# Side-chain swaps in a minibinder against a Pleosporales protein

A mostly helical surface that mixes small alanines and serines with larger nonpolar and charged side chains poses a chemical problem: a binder must cover the nonpolar groups without leaving the polar ones stranded. This site belongs to the NACHT-NTPase and P-loop NTPases N-terminal domain-containing protein from Pleosporales, and the binder is a helical miniprotein of 68 residues.

Target sequence: MEALSGVASGMAVASLSIQLIDSIETIKTFVRNVKDAQQELERLVDLLERLEALLEDVRALMERQTSLQSEHFPMPSMTIFKCLKSCEKTLEPLHAIVDKYTPAPSKVGTRMDKLKTGLRFSLKAKDVKDFETRIEREIGFLHASLGANCGAIL

Starting binder: SAEKQFKIFDEYLKKYAKQGIPESILKQYLYEILEFSLADAKSEEEREYIRKLFEKYKKKLEEVYKNQ

This is the structural model for those sequences.
């Protein structure tokens, strides 16, 4: 049993989870600033929060196992890593939209950035539904993968 | 992104070196970042940039453990 390999792979899994959590927070912040469309985006935000909670569980599990440095620490399932990479690919287009439509900071004191962001944010209801479907799939894959990993640890 | 992963590595380096995690484990973790970052790269320019980031953080790793 190679405990050192499992610890390093656990760090990599935790690290990718952190990156995805940061990406989700960025997306959620942007979406919440699109105030005129908040009802249309409520399910998207809810799904992002559910995914974020799972990613926090993955991060916390891997960090706890790393700190214990146990020779019984199993190598994280390659399935978990692949699920995280899939999440990354799924979130990438959303993050790109946020980056594209995030205006330069304004010191004028009005909510002009919010209005301009809403007017320039041309995401159609069909596109939002597609993102929701893809994120819901990622939640399912990650939830199943995390359950299998926890079962292996018993 | 590669840049984000290497920055998180830096944070973990500081945290886990203090806990006595062996240099070989953090080095293996750093090589894993390199491997998946290169696999995701879309161009040779991006790969060269990733290699430069890797060398930067490899030196940081070596400095942290030399001072122990």
């Amino acid at each position: 049993m190679e405990a050192l390999s499992g610890v390093a792979s656990g760090m990599a899994v935790a690290s990718l989870s952190i990156q995805l959590i940061d990406s989700i927070e960025t997306i959620k912040t942007f979406v919440r600033n699109v105030k005129d469309a908040q009802q249309e985006l409520e399910r998207l935000v809810d799904l992002l929060e559910r995914l974020e909670a799972l990613l926090e569980d993955v991060r916390a599990l891997m960090e706890r196992q790393t700190s214990l440095q146990s020779e019984h620490f199993p190598m994280p399932s390659m399935t978990i890593f692949k699920c995280l990479k899939s999440c990354e690919k799924t979130l990438e287009p959303l993050h790109a939209i946020v980056d594209k439509y995030t205006p330069a900071p304004s010191k004028v004191g009005t909510r002009m950035d919010k209005l301009k962001t809403g007017l320039r944010f041309s995401l159609k209801a069909k596109d939002v539904k597609d993102f929701e479907t893809r994120i819901e799939r990622e939640i399912g894959f990650l939830h199943a993968s995390l359950g299998a990993n926890c079962g292996a640890i018993l | 992104s590669a840049e984000k992963q290497f920055k998180i590595f830096d944070e973990y380096l500081k945290k886990y070196a203090k806990q006595g995690i062996p240099e070989s484990i953090l080095k293996q973790y750093l090589y894993e970042i390199l491997e998946f970052s290169l696999a995701d790269a879309k161009s040779e320019e991006e790969r060269e940039y990733i290699r430069k980031l890797f060398e930067k953080y490899k030196k940081k790793l070596e400095e942290v453990y030399k001072n122990q």

All structures and binding effects here are model predictions, so experiments could disagree. Each candidate is made from, and compared with, the best design so far, called the template. Swaps always refer to binder residues.

## 1. Tyr16His

Tyr16, in the binder's first helix, rests against target Met11 and Thr66. In the modelled complex, Tyr16His is an affinity-reducing change, and the template stands. The candidate cannot be placed reliably on the target. The smaller, more polar ring probably covers the methionine less well.

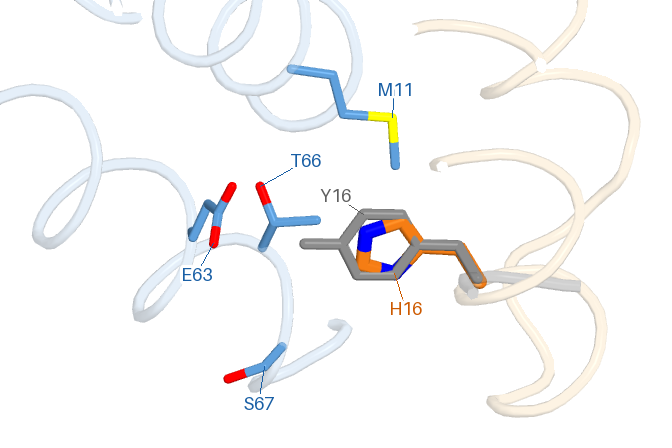
Tyr16His near target Met11, Glu63, Thr66 and Ser67, with the old side chain gray, the new one orange and target residues blue. Throughout, dashed lines are the polar contacts of just the one model drawn; a bond that most other predictions lack is treated as absent in the text.

## 2. Tyr29Ala

Tyr29, in the second helix, lies across target Ala8, Met11, Ala12 and Ser15 and hydrogen-bonds to that serine. The binder carrying Tyr29Ala is predicted to underperform the template by a wide margin. No dependable binding mode emerges. A methyl group presumably leaves this stretch of small side chains uncovered, and it offers no hydrogen bond.

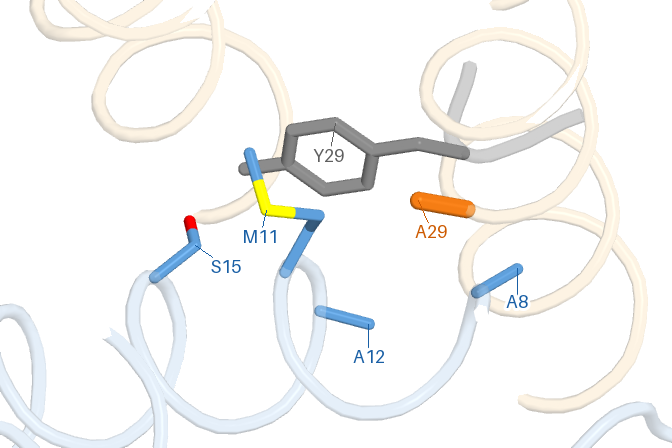
Tyr29Ala beside target Ala8, Met11, Ala12 and Ser15.

## 3. Tyr29Leu

Leucine replaces the same tyrosine, whose ring spans target Ala8, Met11, Ala12 and Ser15. Predicted affinity is compromised, though less severely than with alanine. The docking is again uncertain. Nonpolar bulk seems to compensate in part, but leucine lacks both the flat ring and the hydroxyl.

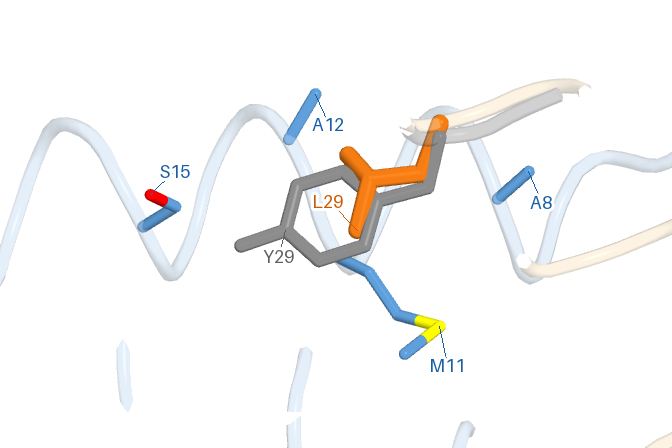
Tyr29Leu with target Ala8, Met11, Ala12 and Ser15.

## 4. Phe36Met

Phe36, further along the second helix, contacts target Phe81. For predicted binding, Phe36Met is beneficial, and this candidate becomes the template. Methionine touches the same partner, so the contacts alone do not explain the gain. Its flexible chain may settle against the aromatic ring more easily than a rigid phenylalanine does.

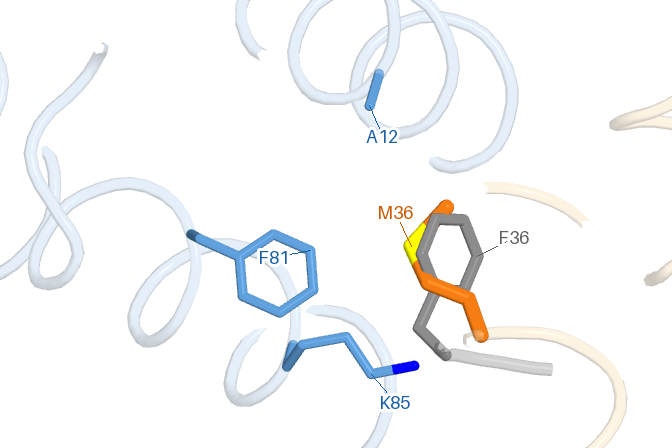
Phe36Met near target Ala12, Phe81 and Lys85.

## 5. Tyr16His + Glu32Gln

Tyr16 contacts target Met11 and Thr66, while Glu32, in the second helix, hydrogen-bonds to target Ser9. After both swaps, the binder is expected to hold the target more loosely than the template does.

His16 keeps Met11 but loses Thr66, and Gln32 trades the hydrogen bond for contact with target Leu4. Binder Tyr12 shifts from target Ala14 and Glu63 toward Met11, and binder Lys15 loses its salt bridge to Glu63, although binder Gln28 gains a hydrogen bond to the backbone of target Ser5. Tyr16His was already unfavorable alone, so the effect of Glu32Gln is unresolved.

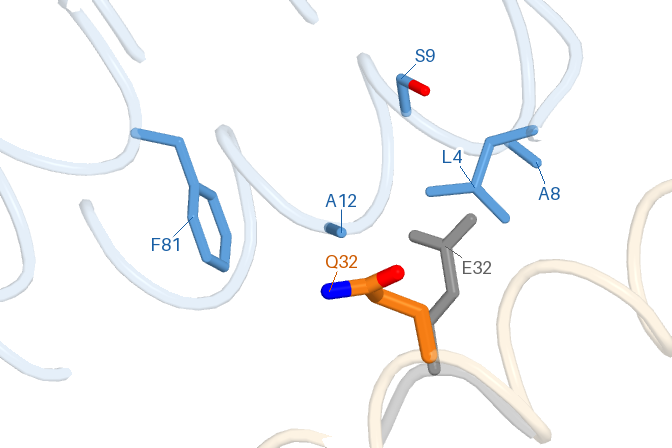
Glu32Gln among target Leu4, Ala8, Ser9, Ala12 and Phe81.

## 6. Ile21Ala + Glu32Tyr

Ile21, in the loop after the first helix, leans on target Gln69, and Glu32 bonds to target Ser9. The pair is computed to be a strongly affinity-reducing change. The model finds no convincing arrangement of the complex. Lost packing at the loop or crowding near the serine could each be responsible.

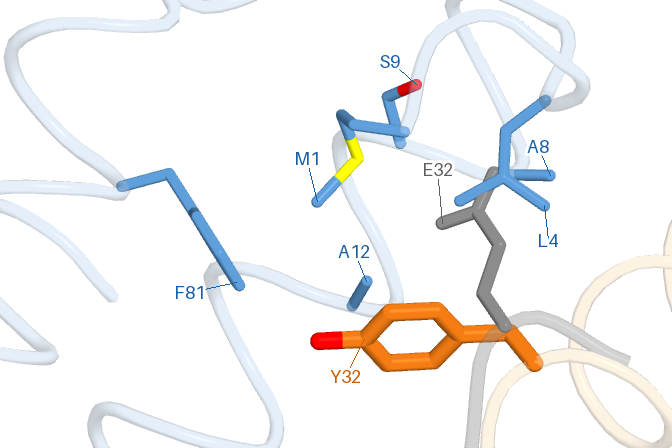
Glu32Tyr near target Leu4, Ala8, Ser9, Ala12 and Phe81.

## 7. Ile8Ser

Ile8, in the first helix, sits against target Ser15 and Ile18. With Ile8Ser, the binder falls far short of the template in predicted binding. Its position on the target becomes uncertain, probably because a small polar side chain cannot replace the nonpolar packing against Ile18.

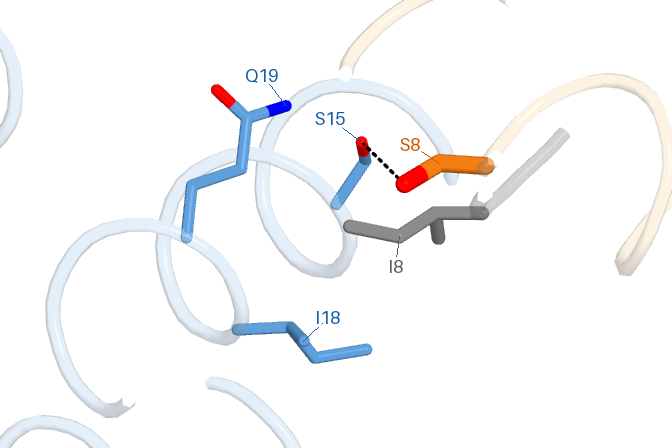
Ile8Ser facing target Ser15, Ile18 and Gln19.

## 8. Gln19His

Binder Gln19, late in the first helix, hydrogen-bonds to target Ser67 and, through its backbone, to target Gln69. Introducing histidine compromises the modelled affinity. The backbone bond survives and binder Tyr12 gains contact with target Met11, but the Ser67 bond disappears. The stiffer ring may be unable to reach where the amide does.

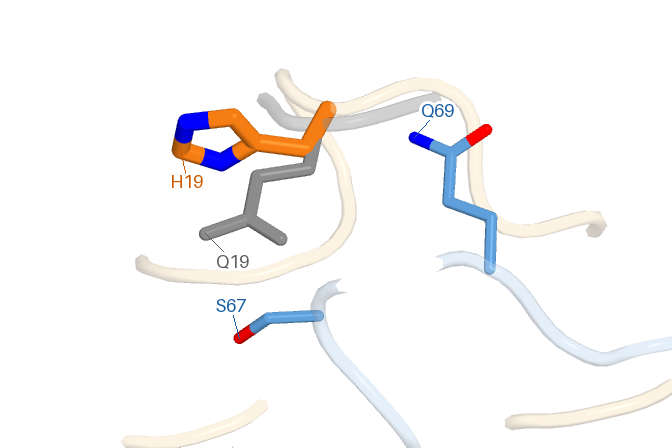
Gln19His next to target Ser67 and Gln69.

## 9. Ile21Tyr + Tyr29Ala

Ile21 touches target Gln69, and Tyr29 covers target Ala8, Met11, Ala12 and Ser15. The combination is predicted to be very harmful to binding, and no trustworthy complex results. Tyr29Ala alone was enough for a large drop, so this candidate says little about Ile21Tyr.

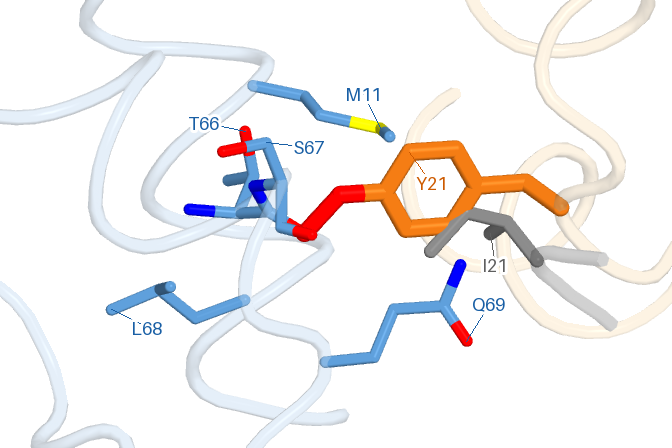
Ile21Tyr near target Met11, Thr66, Ser67, Leu68 and Gln69.

## 10. Lys4Ile

Lys4, early in the first helix, lies against target Gln19; its salt bridge to target Asp22 in the starting design is absent from the current template. After Lys4Ile, the binder is predicted to grip the target more tightly, and the swap is carried forward with Met36.

Ile4 retains the Gln19 contact, while binder Gln28 exchanges packing on target Ala8 for a hydrogen bond to the backbone of target Ser5. A compact nonpolar side chain may suit this spot better than a long, charged one with no steady partner.

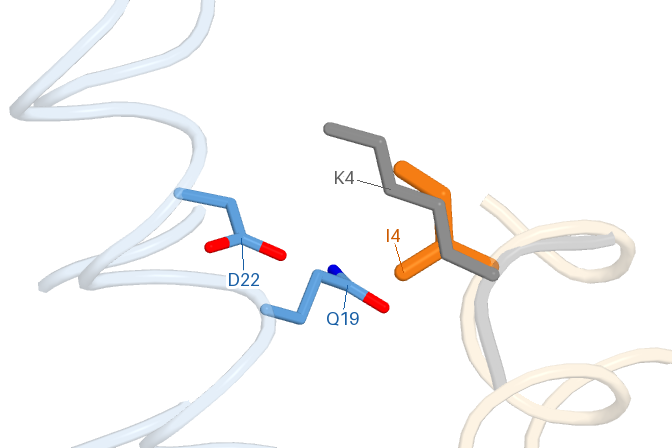
Lys4Ile beside target Gln19 and Asp22.

## 11. Ile33Leu

Ile33, in the second helix, has no lasting contact with the target. In the model, Ile33Leu is a sharply affinity-reducing change. Leucine makes no such contact either, so the interface offers no explanation. The different branching may disturb the packing of the binder's own helices.

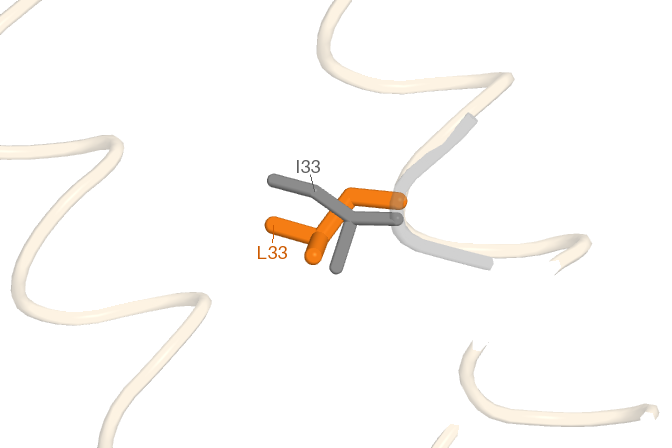
Ile33Leu, with no target residue close enough to be drawn.

## 12. Ile50Tyr

Ile50 belongs to the third helix and does not engage the target. The binder carrying Ile50Tyr underperforms the template in predicted binding. Tyrosine also stays off the target, so any effect is presumably indirect, perhaps from fitting a larger ring into the fold.

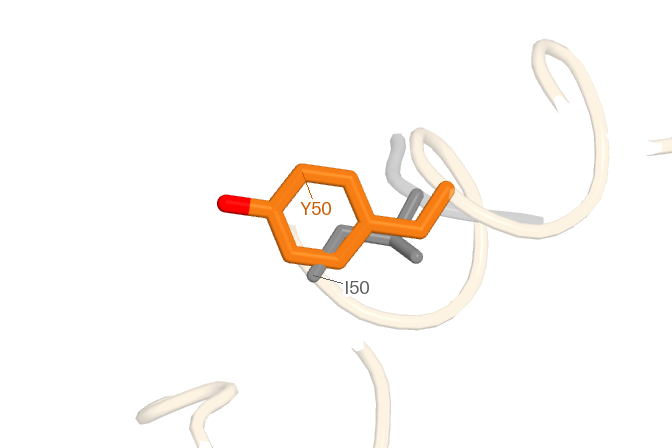
Ile50Tyr, with no target residue within drawing range.

## 13. Ser37Asn

Ser37, in the second helix, makes no persistent target contact. Ser37Asn gives a lower computed affinity. Asn37 finds no partner on the target, but binder Tyr29 loses its hydrogen bond to target Ser15, while the backbone of binder Gln19 gains one to target Gln69. The larger side chain may nudge the helices out of their preferred positions.

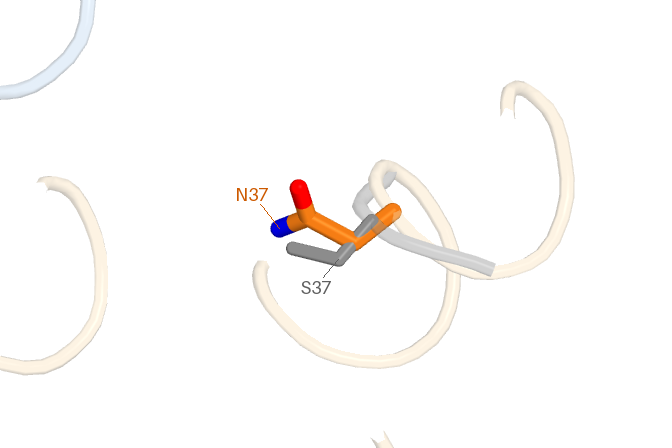
Ser37Asn, with no target residue near enough to show.

## 14. Asp40Glu

Asp40, late in the second helix, forms a salt bridge with target Lys85 and lies near the like-charged target Glu88. For predicted binding, Asp40Glu is very harmful. Both interactions persist, so the contacts do not account for the drop. The extra methylene might place the carboxylate less favorably between the opposing charges.

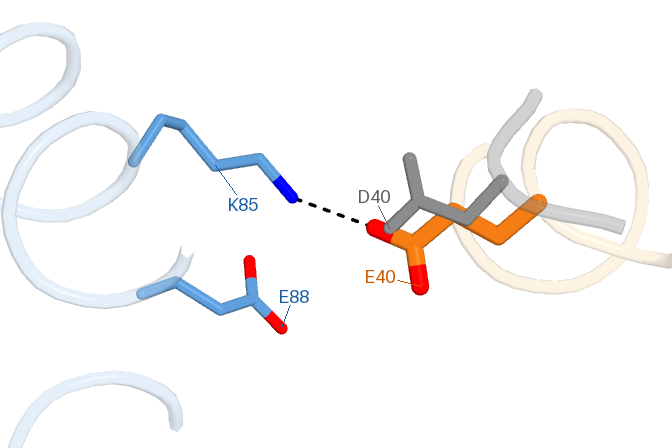
Asp40Glu with target Lys85 and Glu88.

## 15. Ile21Tyr

The loop residue Ile21, which rests on target Gln69, is now swapped alone. With tyrosine there, the binder is expected to hold on far more loosely than the template does. The model cannot settle on a placement, suggesting that the long ring fits poorly where the compact isoleucine sits.

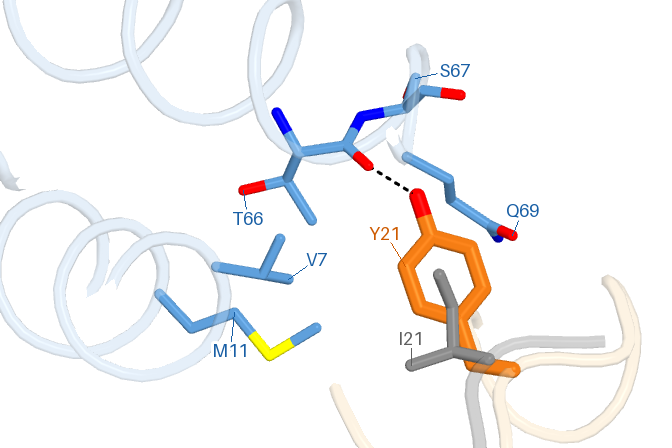
Ile21Tyr among target Val7, Met11, Thr66, Ser67 and Gln69.

## 16. Tyr12Phe + Lys42Pro

Tyr12, in the first helix, contacts target Ala14, Ile18 and Glu63 and hydrogen-bonds to that glutamate. Lys42 is a loop residue with no steady target partner. Together the swaps are a predicted affinity-enhancing change, and both enter the template.

Phe12 gives up the hydrogen bond but keeps the packing and adds target Met11. Binder Tyr16 now bonds to Glu63, binder Ile8 gains contact with target Gln19, and binder Gln28 loses its bond to the backbone of target Ser5. Pro42 stays off the target and may stiffen its loop. Neither swap is tested alone, so the credit cannot be assigned.

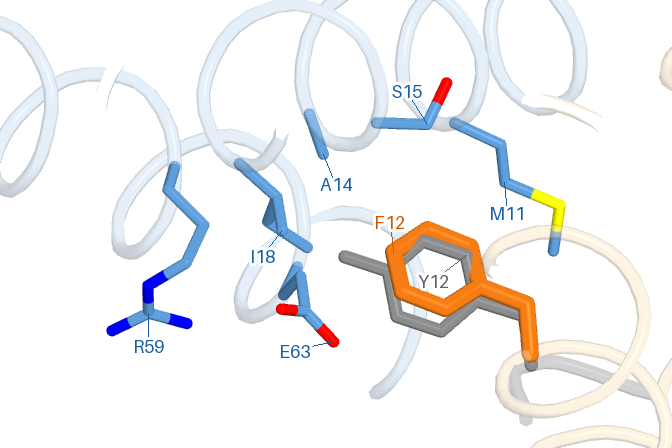
Tyr12Phe among target Met11, Ala14, Ser15, Ile18, Arg59 and Glu63.

## 17. Phe12Thr + Leu26Glu

Phe12 covers target Met11, Ala14, Ile18 and Glu63, and Leu26, in the second helix, also touches Met11. The binder carrying both swaps is predicted to trail the template badly, and its docking is unreliable. Removing the ring and putting a charge beside the methionine could each undermine this largely nonpolar patch.

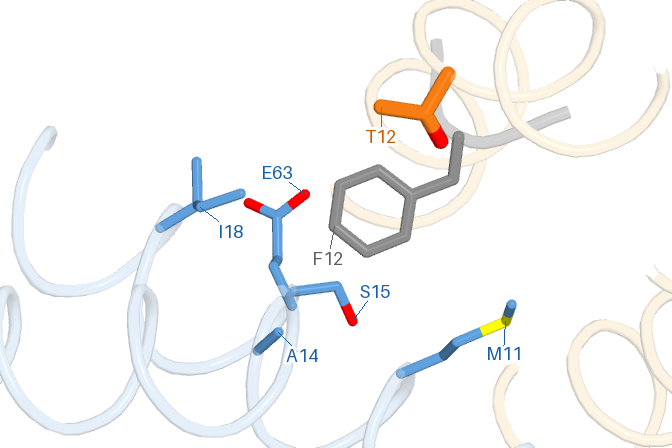
Phe12Thr, laid onto the earlier design's pose, with target Met11, Ala14, Ser15, Ile18 and Glu63.

## The resulting design

The best design is candidate 16, which carries Lys4Ile + Tyr12Phe + Phe36Met + Lys42Pro. Its predicted binding is far better than the starting binder's, and its interface is modelled with confidence.

Final binder: SAEIQFKIFDEFLKKYAKQGIPESILKQYLYEILEMSLADAPSEEEREYIRKLFEKYKKKLEEVYKNQ

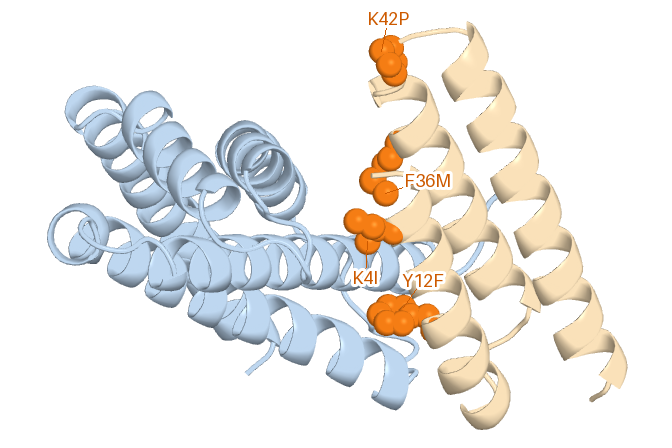
The final complex, with the target pale blue, the binder pale orange and side chains that differ from the start as orange spheres.

## What this target wants from a binder

The predictions favor broad nonpolar cover over the target helix running from Ala8 to Ile18, especially Met11. The binder supplies it through Ile8, Phe12, Tyr16, Ile25, Leu26 and Tyr29. Tyrosine is preferred at positions 16 and 29, where it both packs and hydrogen-bonds, to target Glu63 and Ser15 respectively. Around this center, the predictions favor isoleucine at positions 4 and 21 and methionine at 36, against target Phe81.

Among polar contacts, they favor binder Gln19 facing target Ser67 and the short Asp40 facing target Lys85. The best design also retains binder Gln5 bonded to target Ser15 and Gln19, binder Lys15 paired with target Glu63, and binder Glu32 bonded to target Ser9, though none is tested alone.

The predictions argue against small or more polar replacements in the central patch, a bulky ring at position 21 and a longer acid at 40. They also favor leaving binder Ile33, Ser37 and Ile50 alone, since even swaps that do not touch the target can weaken modelled binding.